A binder at this site had to cover hydrophobic side chains spread across helices and loops while accommodating the polar and charged groups between them. The target was the ascorbate-specific PTS system EIIA component from Mycoplasma pneumoniae, and the binder was a 119-residue nanobody. All structures and outcomes were computed, and none was confirmed by experiment.

Target sequence: MTKLDFKAVLKQHHTVRLHQTAQDWKQAIQLCIHPLIAAKLVQPAYFDDILKSVAQYGPYFIIAENVAMPHAQNNGTVQQNCFSLVTLKEPVYFDNDPRPVRLLIGLAATSAAIHTTEALPQIAALVEDTQVVKDLLDCCDETSLFAVIDRVNLHKYLT

Starting nanobody: QLQLVESGGGLVQPGGSLRLSCEASGFILRFFDTYWYRQAPGKQRELVAFIATGGRTNYADSVKGRFTISRDNAKNTVYLQMNSLRPEDTAIYYCVTSIYPGDKDNEYWGKGTPVTVSS

Structure prediction before any mutation:
């Protein structure tokens, strides 16, 4: 049984930040990754790796309307599989990209296998319904946020 | 297990068309870059086309205007529509998914589907 649990990780490491303000997409990613760094789940260089990947490949992690999933390959900087969740008061935009982003789900996986088979499927299940995303964006506290998450079958795409 | 399965290859006359399919199981294709490569006998493998996570596409010069890559998210399938086929397109065609952009160390490869273009 896979044991990476999206909700449990967010609660255990206190990696939820609601209704934040970011001046630009770099600050939005920083809001998303800093809690992981502060919890010692990833090294500071993980943030730099994400920025380098965006510079080279564009915003490869905009995965649904209003939703980004900042992540990079583990180059020795990911200490444990983890998630963060950030909502923004106002959208940010990536360079030359018209897609707004207000929900950021930070993802760090220790391996590509965990990324593809455990982590991403839970995030996909969460954000595929635009009404769920709207409800997440409206949450003002963690109690309401986790109530929204509890309405979703996060195991829908897990095997 | 994580698998990519290609289908749709076969024998076709010059000027004909084929549609290749790449169906993924065990992971969700739209979140990754997906590539079509081909390898003719005695030649190096070459990139034919790719479709990025965001839907941007790119093509090798040799196939531009003739081939179209697309994705059906509901079927978890990437397609390569090949029109105006030439004998030079004869190859085994491979579907490849890269977990991270540009990362050759974390790629999944299908077994390949042979395409023969011949009178």
């Amino acid at each position: 049984m896979t044991k990476l649990d999206f909700k449990a990780v967010l609660k255990q490491h206190h990696t939820v930040r609601l209704h934040q303000t970011a001046q630009d997409w770099k600050q939005a990613i920083q809001l998303c990754i800093h809690p992981l760094i502060a919890a010692k789940l990833v090294q500071p260089a993980y943030f730099d790796d994400i920025l380098k990947s965006v510079a080279q490949y564009g915003p490869y992690f905009i995965i649904a309307e209003n939703v980004a999933m900042p992540h990079a390959q583990n180059n020795g900087t990911v200490q444990q599989n983890c998630f963060s969740l950030v909502t923004l008061k106002e959208p940010v935009y990536f360079d030359n990209d018209p897609r707004p982003v207000r929900l950021l789900i930070g993802l760090a996986a220790t391996s590509a296998a965990i990324h593809t088979t455990e982590a991403l499927p839970q995030i996909a299940a969460l954000v595929e319904d635009t009404q769920v995303v709207k409800d997440l964006l409206d949450c003002c506290d963690e109690t309401s946020l986790f109530a929204v998450i509890d309405r979703v079958n996060l195991h829908k795409y897990l095997t | 297990q994580l698998q990519l399965v290609e289908s749709g290859g076969g024998l076709v006359q010059p000027g004909g068309s084929l549609r290749l399919s790449c169906e993924a199981s065990g992971f969700i294709l739209r979140f990754f870059d997906t590539y079509w490569y081909r390898q003719a006998p005695g030649k190096q493998r070459e990139l034919v086309a790719f479709i990025a996570t965001g839907g941007r596409t790119n093509y090798a010069d040799s196939v531009k205007g003739r081939f179209t890559i697309s994705r059906d998210n509901a079927k978890n399938t990437v397609y390569l529509q090949m029109n105006s086929l030439r004998p030079e397109d004869t190859a085994i065609y491979y579907c490849v998914t890269s977990i991270y952009p540009g990362d050759k160390d974390n790629e999944y490869w299908g077994k390949g589907t042979p395409v023969t273009v011949s009178s």

Residues were numbered sequentially along each chain, without an antibody numbering scheme. At the start, the binder's CDR1 lay against target residues including Ile63, Thr116, Leu120 and Tyr157, while CDR3 reached Tyr57, Tyr60, His71 to Gln73 and the helix around Ala112. Each trial was built on and compared with the parent, the best design up to that point.

Trial 1 looked at Ala52Ser/Thr53Ile/Ile99Pro, and the predicted call was enhanced binding. In CDR2, binder position 52 had no steady partner before or after, while Ile53 grazed target Ile63 as well as the Tyr60 that threonine had brushed. In CDR3, Pro99 traded isoleucine's packing against target Thr116 for light contact with Ala112, His115 and Thr116. Proline may have stiffened the loop, but no single replacement could be credited. All three were carried forward.

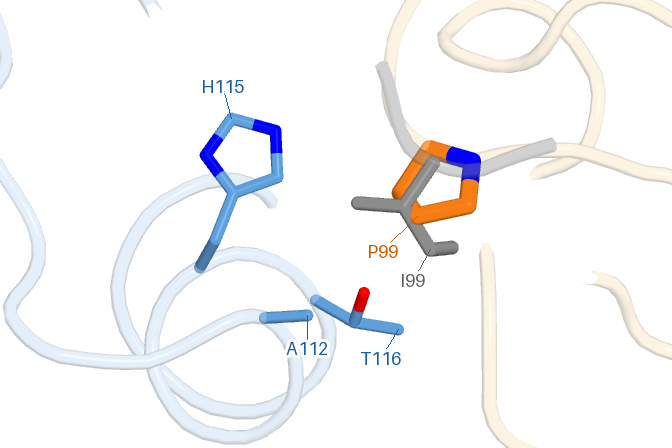
Ile99Pro is shown with the old side chain in gray, the new one in orange, and target Ala112, His115 and Thr116 in blue. Throughout, dashed lines are the polar contacts of just the one model drawn; the text counts only contacts that most of the models share.

In trial 2, Asp33Asn conferred diminished predicted binding relative to the parent. Neither side chain at this CDR1 position made steady contact with the target. Nearby, binder Arg30 gained a salt bridge to target Glu128, while binder Phe31 and Phe32 lost target Ile63 and Leu120, respectively. These mixed changes did not explain the result, and aspartate stayed.

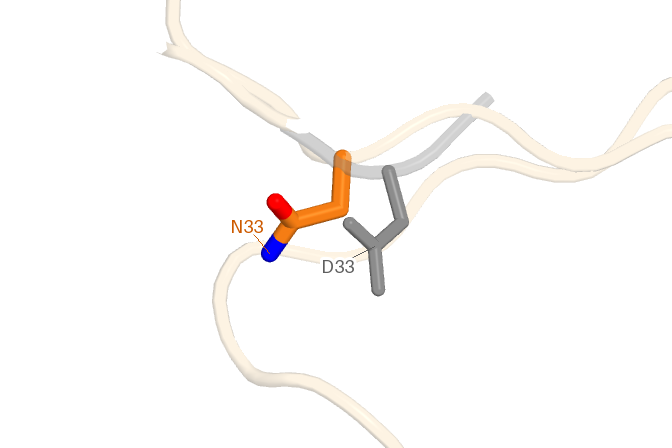
Asp33Asn is shown with no target residue close enough to draw.

For Ile28Thr/Phe32Tyr/Pro99Ala, in trial 3, the modelled hold on the target was neither firmer nor looser. In CDR1, Thr28 gave up isoleucine's contact with target Tyr157, and Tyr32 added a hydrogen bond to target Thr116 but lost Leu120. Binder Ala99 settled against target Ala112 in place of proline's lighter contacts. Gains and losses may have cancelled, and the parent was retained.

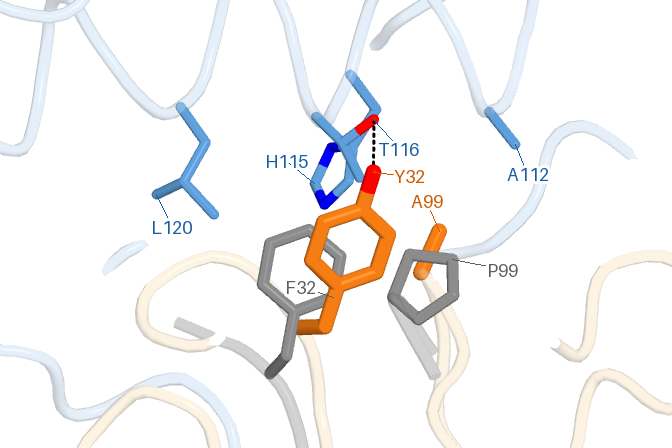
Pro99Ala and Phe32Tyr are shown with target Ala112, His115, Thr116 and Leu120.

Trial 4 checked Ile28Thr alone in silico, and it looked like an upgrade. Position 28 again let go of target Tyr157, and the pose shifted: binder Phe31 left target Ile63 for Pro121 and Tyr157, binder Phe32 lost target Leu120, and binder Arg30 formed a salt bridge with target Glu128. The smaller side chain probably let CDR1 reseat. This design became the parent, and its gain suggested that the other two replacements in trial 3 had together offset a benefit.

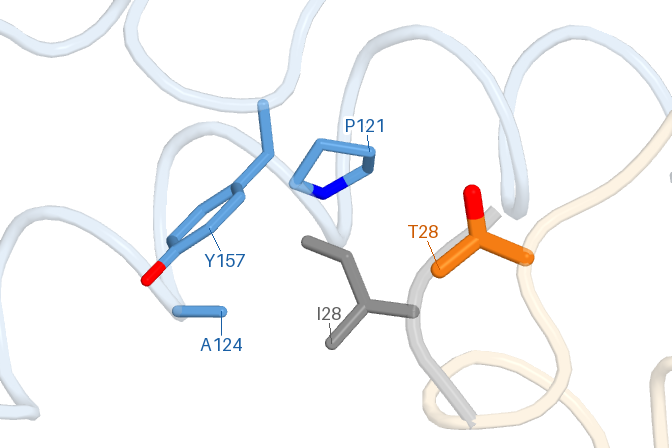
Ile28Thr is shown with target Pro121, Ala124 and Tyr157.

Gly54Ile, in trial 5, was expected to lower affinity sharply. The CDR2 glycine had skimmed target Tyr60, Ile62, Ile63 and Arg99, whereas isoleucine pressed against Ile62 and Arg99. The pose moved, separating binder Phe31 from target Pro121 and Tyr157, and binder Ile53 from target Ile63. There seemed to be too little room for a branched side chain, and it was dropped.

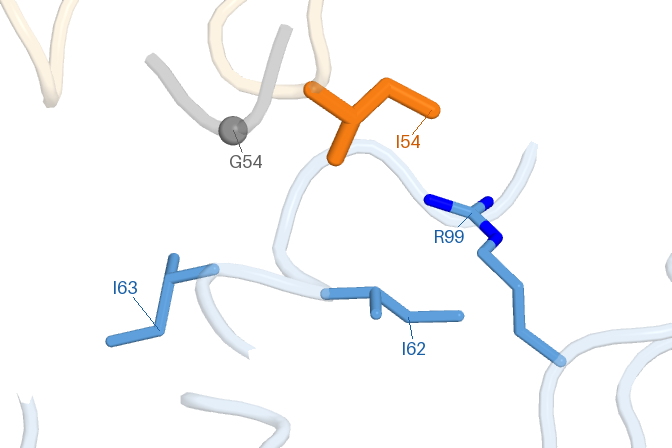
Gly54Ile is shown with target Ile62, Ile63 and Arg99.

Trial 6 evaluated Tyr100Met for its effect on binding, and the computed call was neutral. The CDR3 tyrosine had rested against target His71, Ala72, Gln73, Ala112 and His115, and methionine kept all of these but Ala112. A long, flexible side chain apparently filled the space about as well as the ring. Tyrosine remained in the parent.

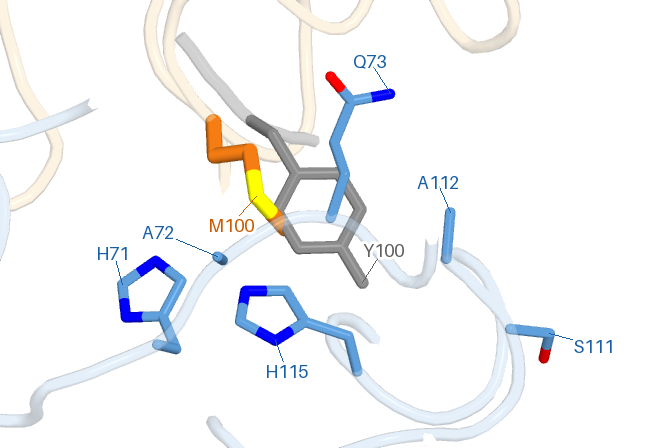
Tyr100Met is shown with target His71, Ala72, Gln73, Ala112 and His115.

Trial 7 looked at Pro101Tyr, and the prediction was greatly reduced binding. This CDR3 proline had nestled against target Tyr57 and Tyr60, but the variant could not be placed reliably, so its contacts were unknown. Proline's compact ring often pairs well with aromatic faces, and either that fit or the loop's shape may have been lost. Proline was kept.

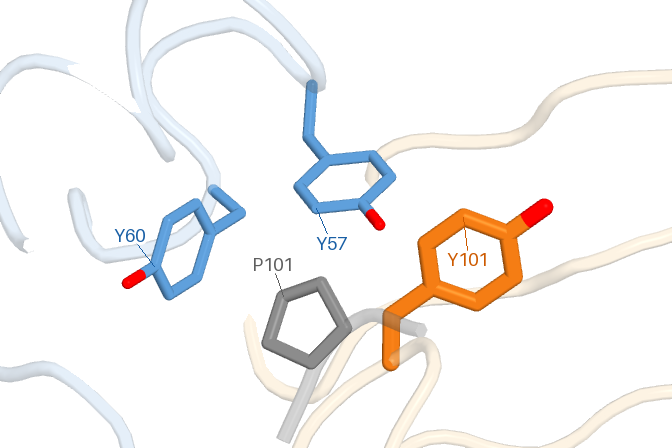
Pro101Tyr is shown with target Tyr57 and Tyr60.

Judged against the parent, Ile53Phe in trial 8 conferred weaker predicted binding. Isoleucine had contacted target Ile63 and Leu120, and phenylalanine kept both while reaching Phe61, Met69 and His71. However, binder Pro99 came away from target Thr116. The larger ring may have gained its local contacts at the expense of CDR3's seating, and it was not adopted.

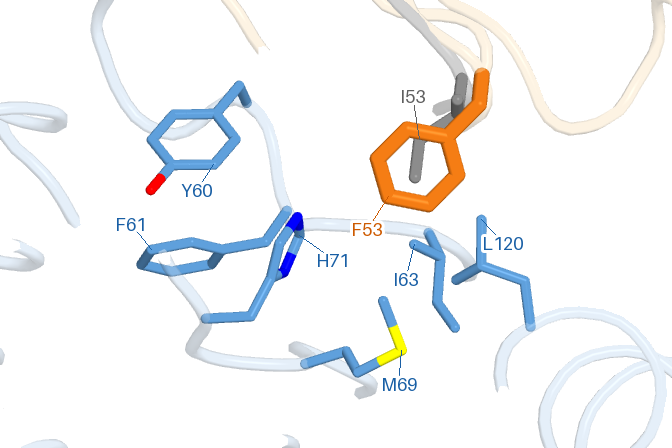
Ile53Phe is shown with target Phe61, Ile63, Met69, His71 and Leu120.

With Phe31Tyr, in trial 9, the modelled hold on the target was firmer. The CDR1 ring stayed against target Leu120 and Pro121 but gave up Ala124 and Tyr157, while binder Asn58 gained a hydrogen bond to the backbone of target Tyr57. The added hydroxyl showed no hydrogen bond of its own to the target, so the benefit may have been indirect. This variant became the parent.

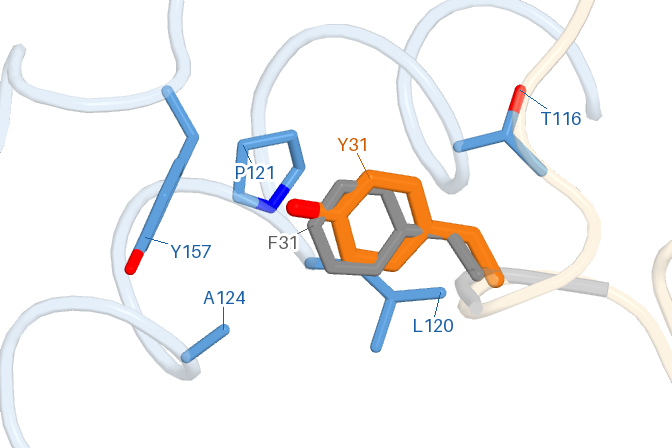
Phe31Tyr is shown with target Leu120, Pro121, Ala124 and Tyr157.

Checked in silico in trial 10, Phe32Leu looked like a major downgrade. Leucine kept phenylalanine's contact with target Thr116 and added Leu120. Elsewhere, binder Tyr31 lost target Pro121, binder Phe50 lost target Tyr57, and binder Ser52 lost the hydrogen bond it had by then formed with the backbone of target Tyr60. In this parent, the ring appeared to help position the wider interface, and it was retained.

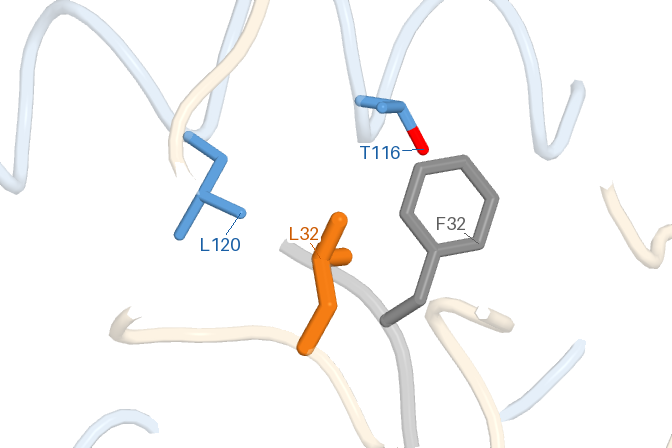
Phe32Leu is shown with target Thr116 and Leu120.

In trial 11, Gly54Phe was expected to lower affinity severely. The glycine backbone had been hydrogen-bonded to target Arg99, and with phenylalanine no trustworthy arrangement of the complex emerged. As with isoleucine, added bulk or the loss of glycine's backbone freedom probably hindered the close approach of CDR2. The parent stood.

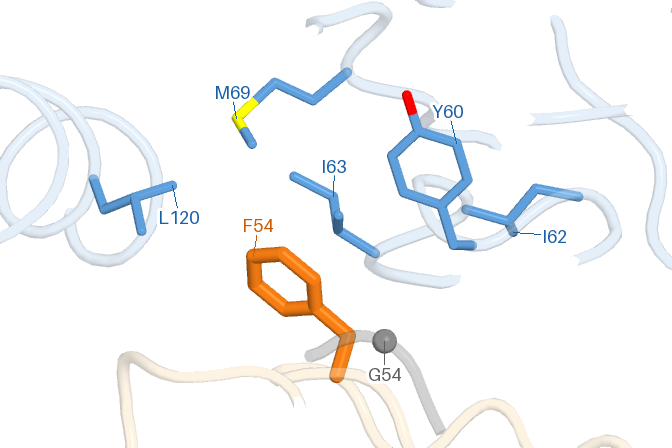
Gly54Phe is shown with target Tyr60, Ile62, Ile63, Met69 and Leu120.

Arg56Phe was evaluated in trial 12, and the predicted effect on binding was neutral. The CDR2 arginine had lain along target Pro59 and formed a salt bridge with Asp97, whereas phenylalanine covered target Gly58 and Pro59. Binder Phe50 lost its packing, and binder Ser52 and Gly54 lost their hydrogen bonds. The new ring's contact with the target loop may have compensated, but arginine stayed.

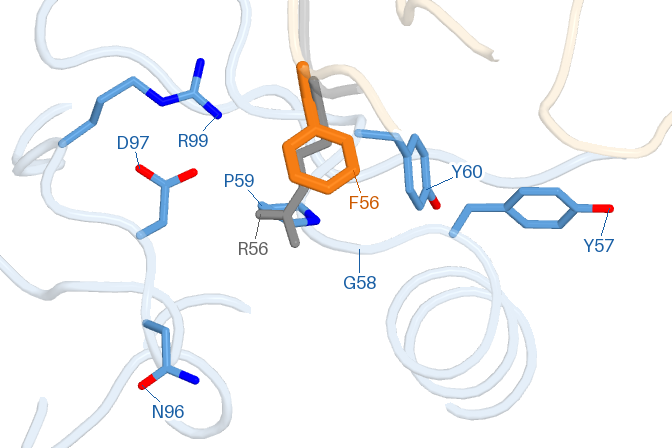
Arg56Phe is shown with target Gly58, Pro59, Asp97 and Arg99.

Trial 13 looked at Tyr31Phe/Phe32Leu/Ser52Ala, and the predicted call was much weaker binding. Binder Phe31 regained target Ala124 and Tyr157, but binder Leu32 only brushed target Thr116. Lacking a hydroxyl, binder Ala52 lost the hydrogen bond to target Tyr60 and kept only a faint contact, while binder Arg56 came near the like-charged target Arg99. The damage could not be assigned to one replacement, and the set was discarded.

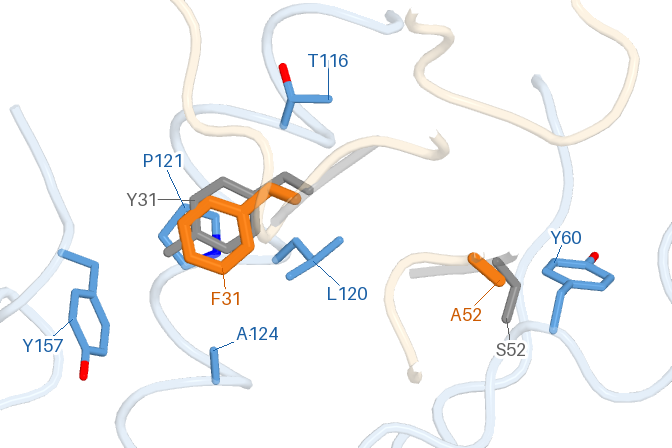
Tyr31Phe and Ser52Ala are shown with target Tyr60, Leu120, Pro121, Ala124 and Tyr157.

The Ile53Thr variant of trial 14 had a far looser predicted hold than the parent. Isoleucine had sat against target Ile63 and Leu120, and restoring the original threonine left the binder without a dependable placement. Threonine was probably too small and polar for that hydrophobic patch. Together with trial 8, this pointed to a medium-sized nonpolar side chain, and isoleucine was kept.

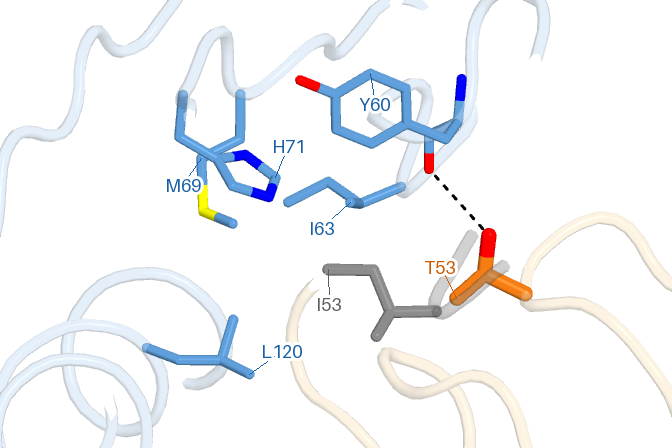
Ile53Thr is shown with target Tyr60, Ile63, Met69, His71 and Leu120.

Trial 15 checked Tyr31Phe/Gly54Phe/Pro99Ala in silico, and it looked like a steep downgrade. Binder Phe54 met target Ile63, Leu120 and Ala124, giving up glycine's hydrogen bond to target Arg99. Binder Phe31 kept target Pro121 but traded Leu120 for Tyr157, and binder Ala99 only grazed the helix where proline had packed against target Ala112 and Thr116. The result fitted the earlier trouble with bulk at position 54 without isolating it, and nothing was carried forward.

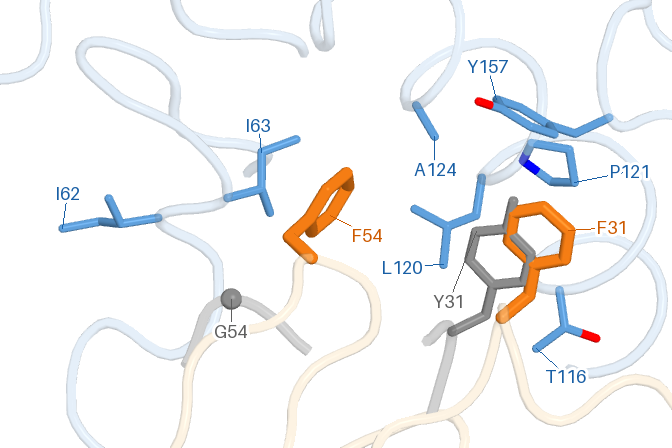
Tyr31Phe and Gly54Phe are shown with target Ile63, Leu120, Pro121, Ala124 and Tyr157.

In trial 16, Tyr31Phe/Phe32Leu/Ser52Arg conferred essentially no change in predicted binding. Binder Phe31 and Leu32 made the same contacts as in trial 13, and binder Arg52 lay against target Tyr60 without serine's hydrogen bond. The two trials differed only at position 52, so arginine clearly outperformed alanine in this background, perhaps because its long chain preserved packing against that target tyrosine. The parent was unchanged.

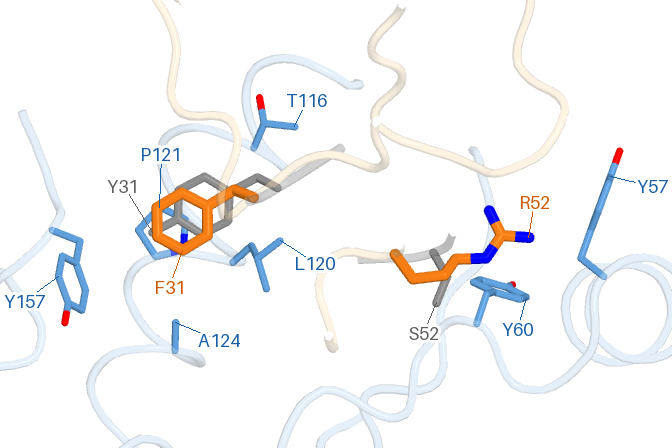
Tyr31Phe and Ser52Arg are shown with target Tyr57, Tyr60, Leu120, Pro121 and Tyr157.

Asn106Met, in trial 17, was expected to lower affinity substantially. Both side chains at this CDR3 position contacted target Ala112, so the local packing offered no explanation. Binder Pro99 and Tyr100 gained contacts with target His115, while binder Tyr31 lost target Pro121, binder Phe50 lost target Tyr57, and binder Ser52 lost its hydrogen bond. An adjustment in CDR3 may have cost the other loops their fit, and asparagine stayed.

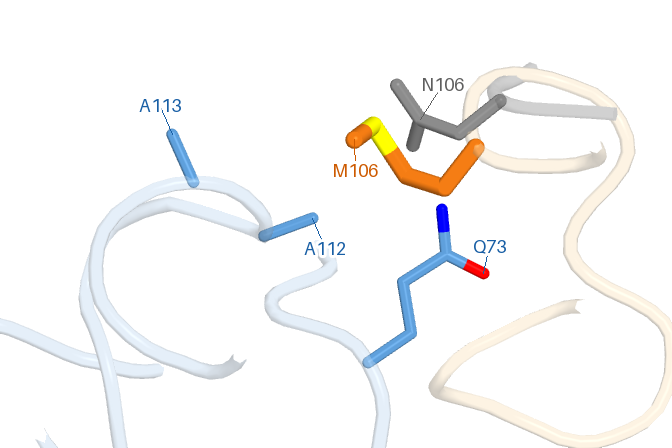
Asn106Met is shown with target Gln73, Ala112 and Ala113.

The best design overall came from trial 9 and carried Ile28Thr/Phe31Tyr/Ala52Ser/Thr53Ile/Ile99Pro. Its predicted binding was far better than that of the starting nanobody, and its interface was modelled with confidence.

Final nanobody: QLQLVESGGGLVQPGGSLRLSCEASGFTLRYFDTYWYRQAPGKQRELVAFISIGGRTNYADSVKGRFTISRDNAKNTVYLQMNSLRPEDTAIYYCVTSPYPGDKDNEYWGKGTPVTVSS

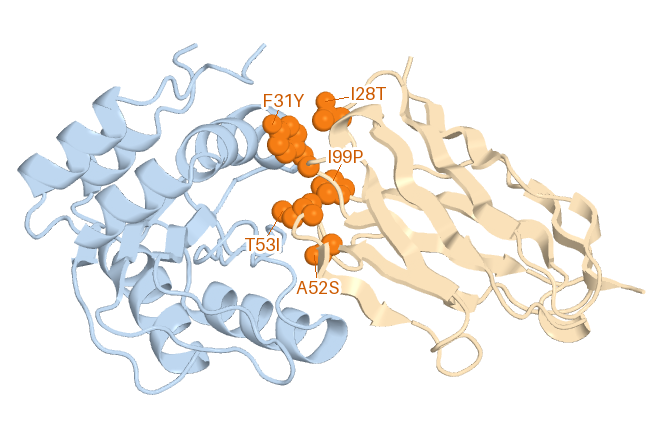
The whole final complex is shown with the target in pale blue, the binder in pale orange, and side chains that differ from the start as orange spheres.

The predictions favored a binder that engaged this target with all three CDRs. In CDR1, they preferred threonine to isoleucine at position 28, tyrosine at 31 against target Leu120 and Pro121, and phenylalanine at 32 against target Thr116. In CDR2, they favored a side chain at 52 able to engage target Tyr60, a medium-sized hydrophobic one at 53 for target Ile63 and Leu120, and glycine at 54 beside target Arg99. Binder Phe50 and Asn58 held target Tyr57, and position 56 accepted arginine or phenylalanine. In CDR3, the favored design had Pro99 and Asn106 against target Ala112, Pro101 against target Tyr57 and Tyr60, and Asp103 hydrogen-bonded to target Gln73. Tyrosine or methionine served at position 100, beside target His71 and His115.

The predictions disfavored bulk at binder position 54, threonine or phenylalanine at 53, asparagine at 33, tyrosine at 101 and methionine at 106. Leucine at 32 was tolerated only in the combination containing Arg52. Extra contact at one position was generally of little predicted value when it unseated the neighboring loops.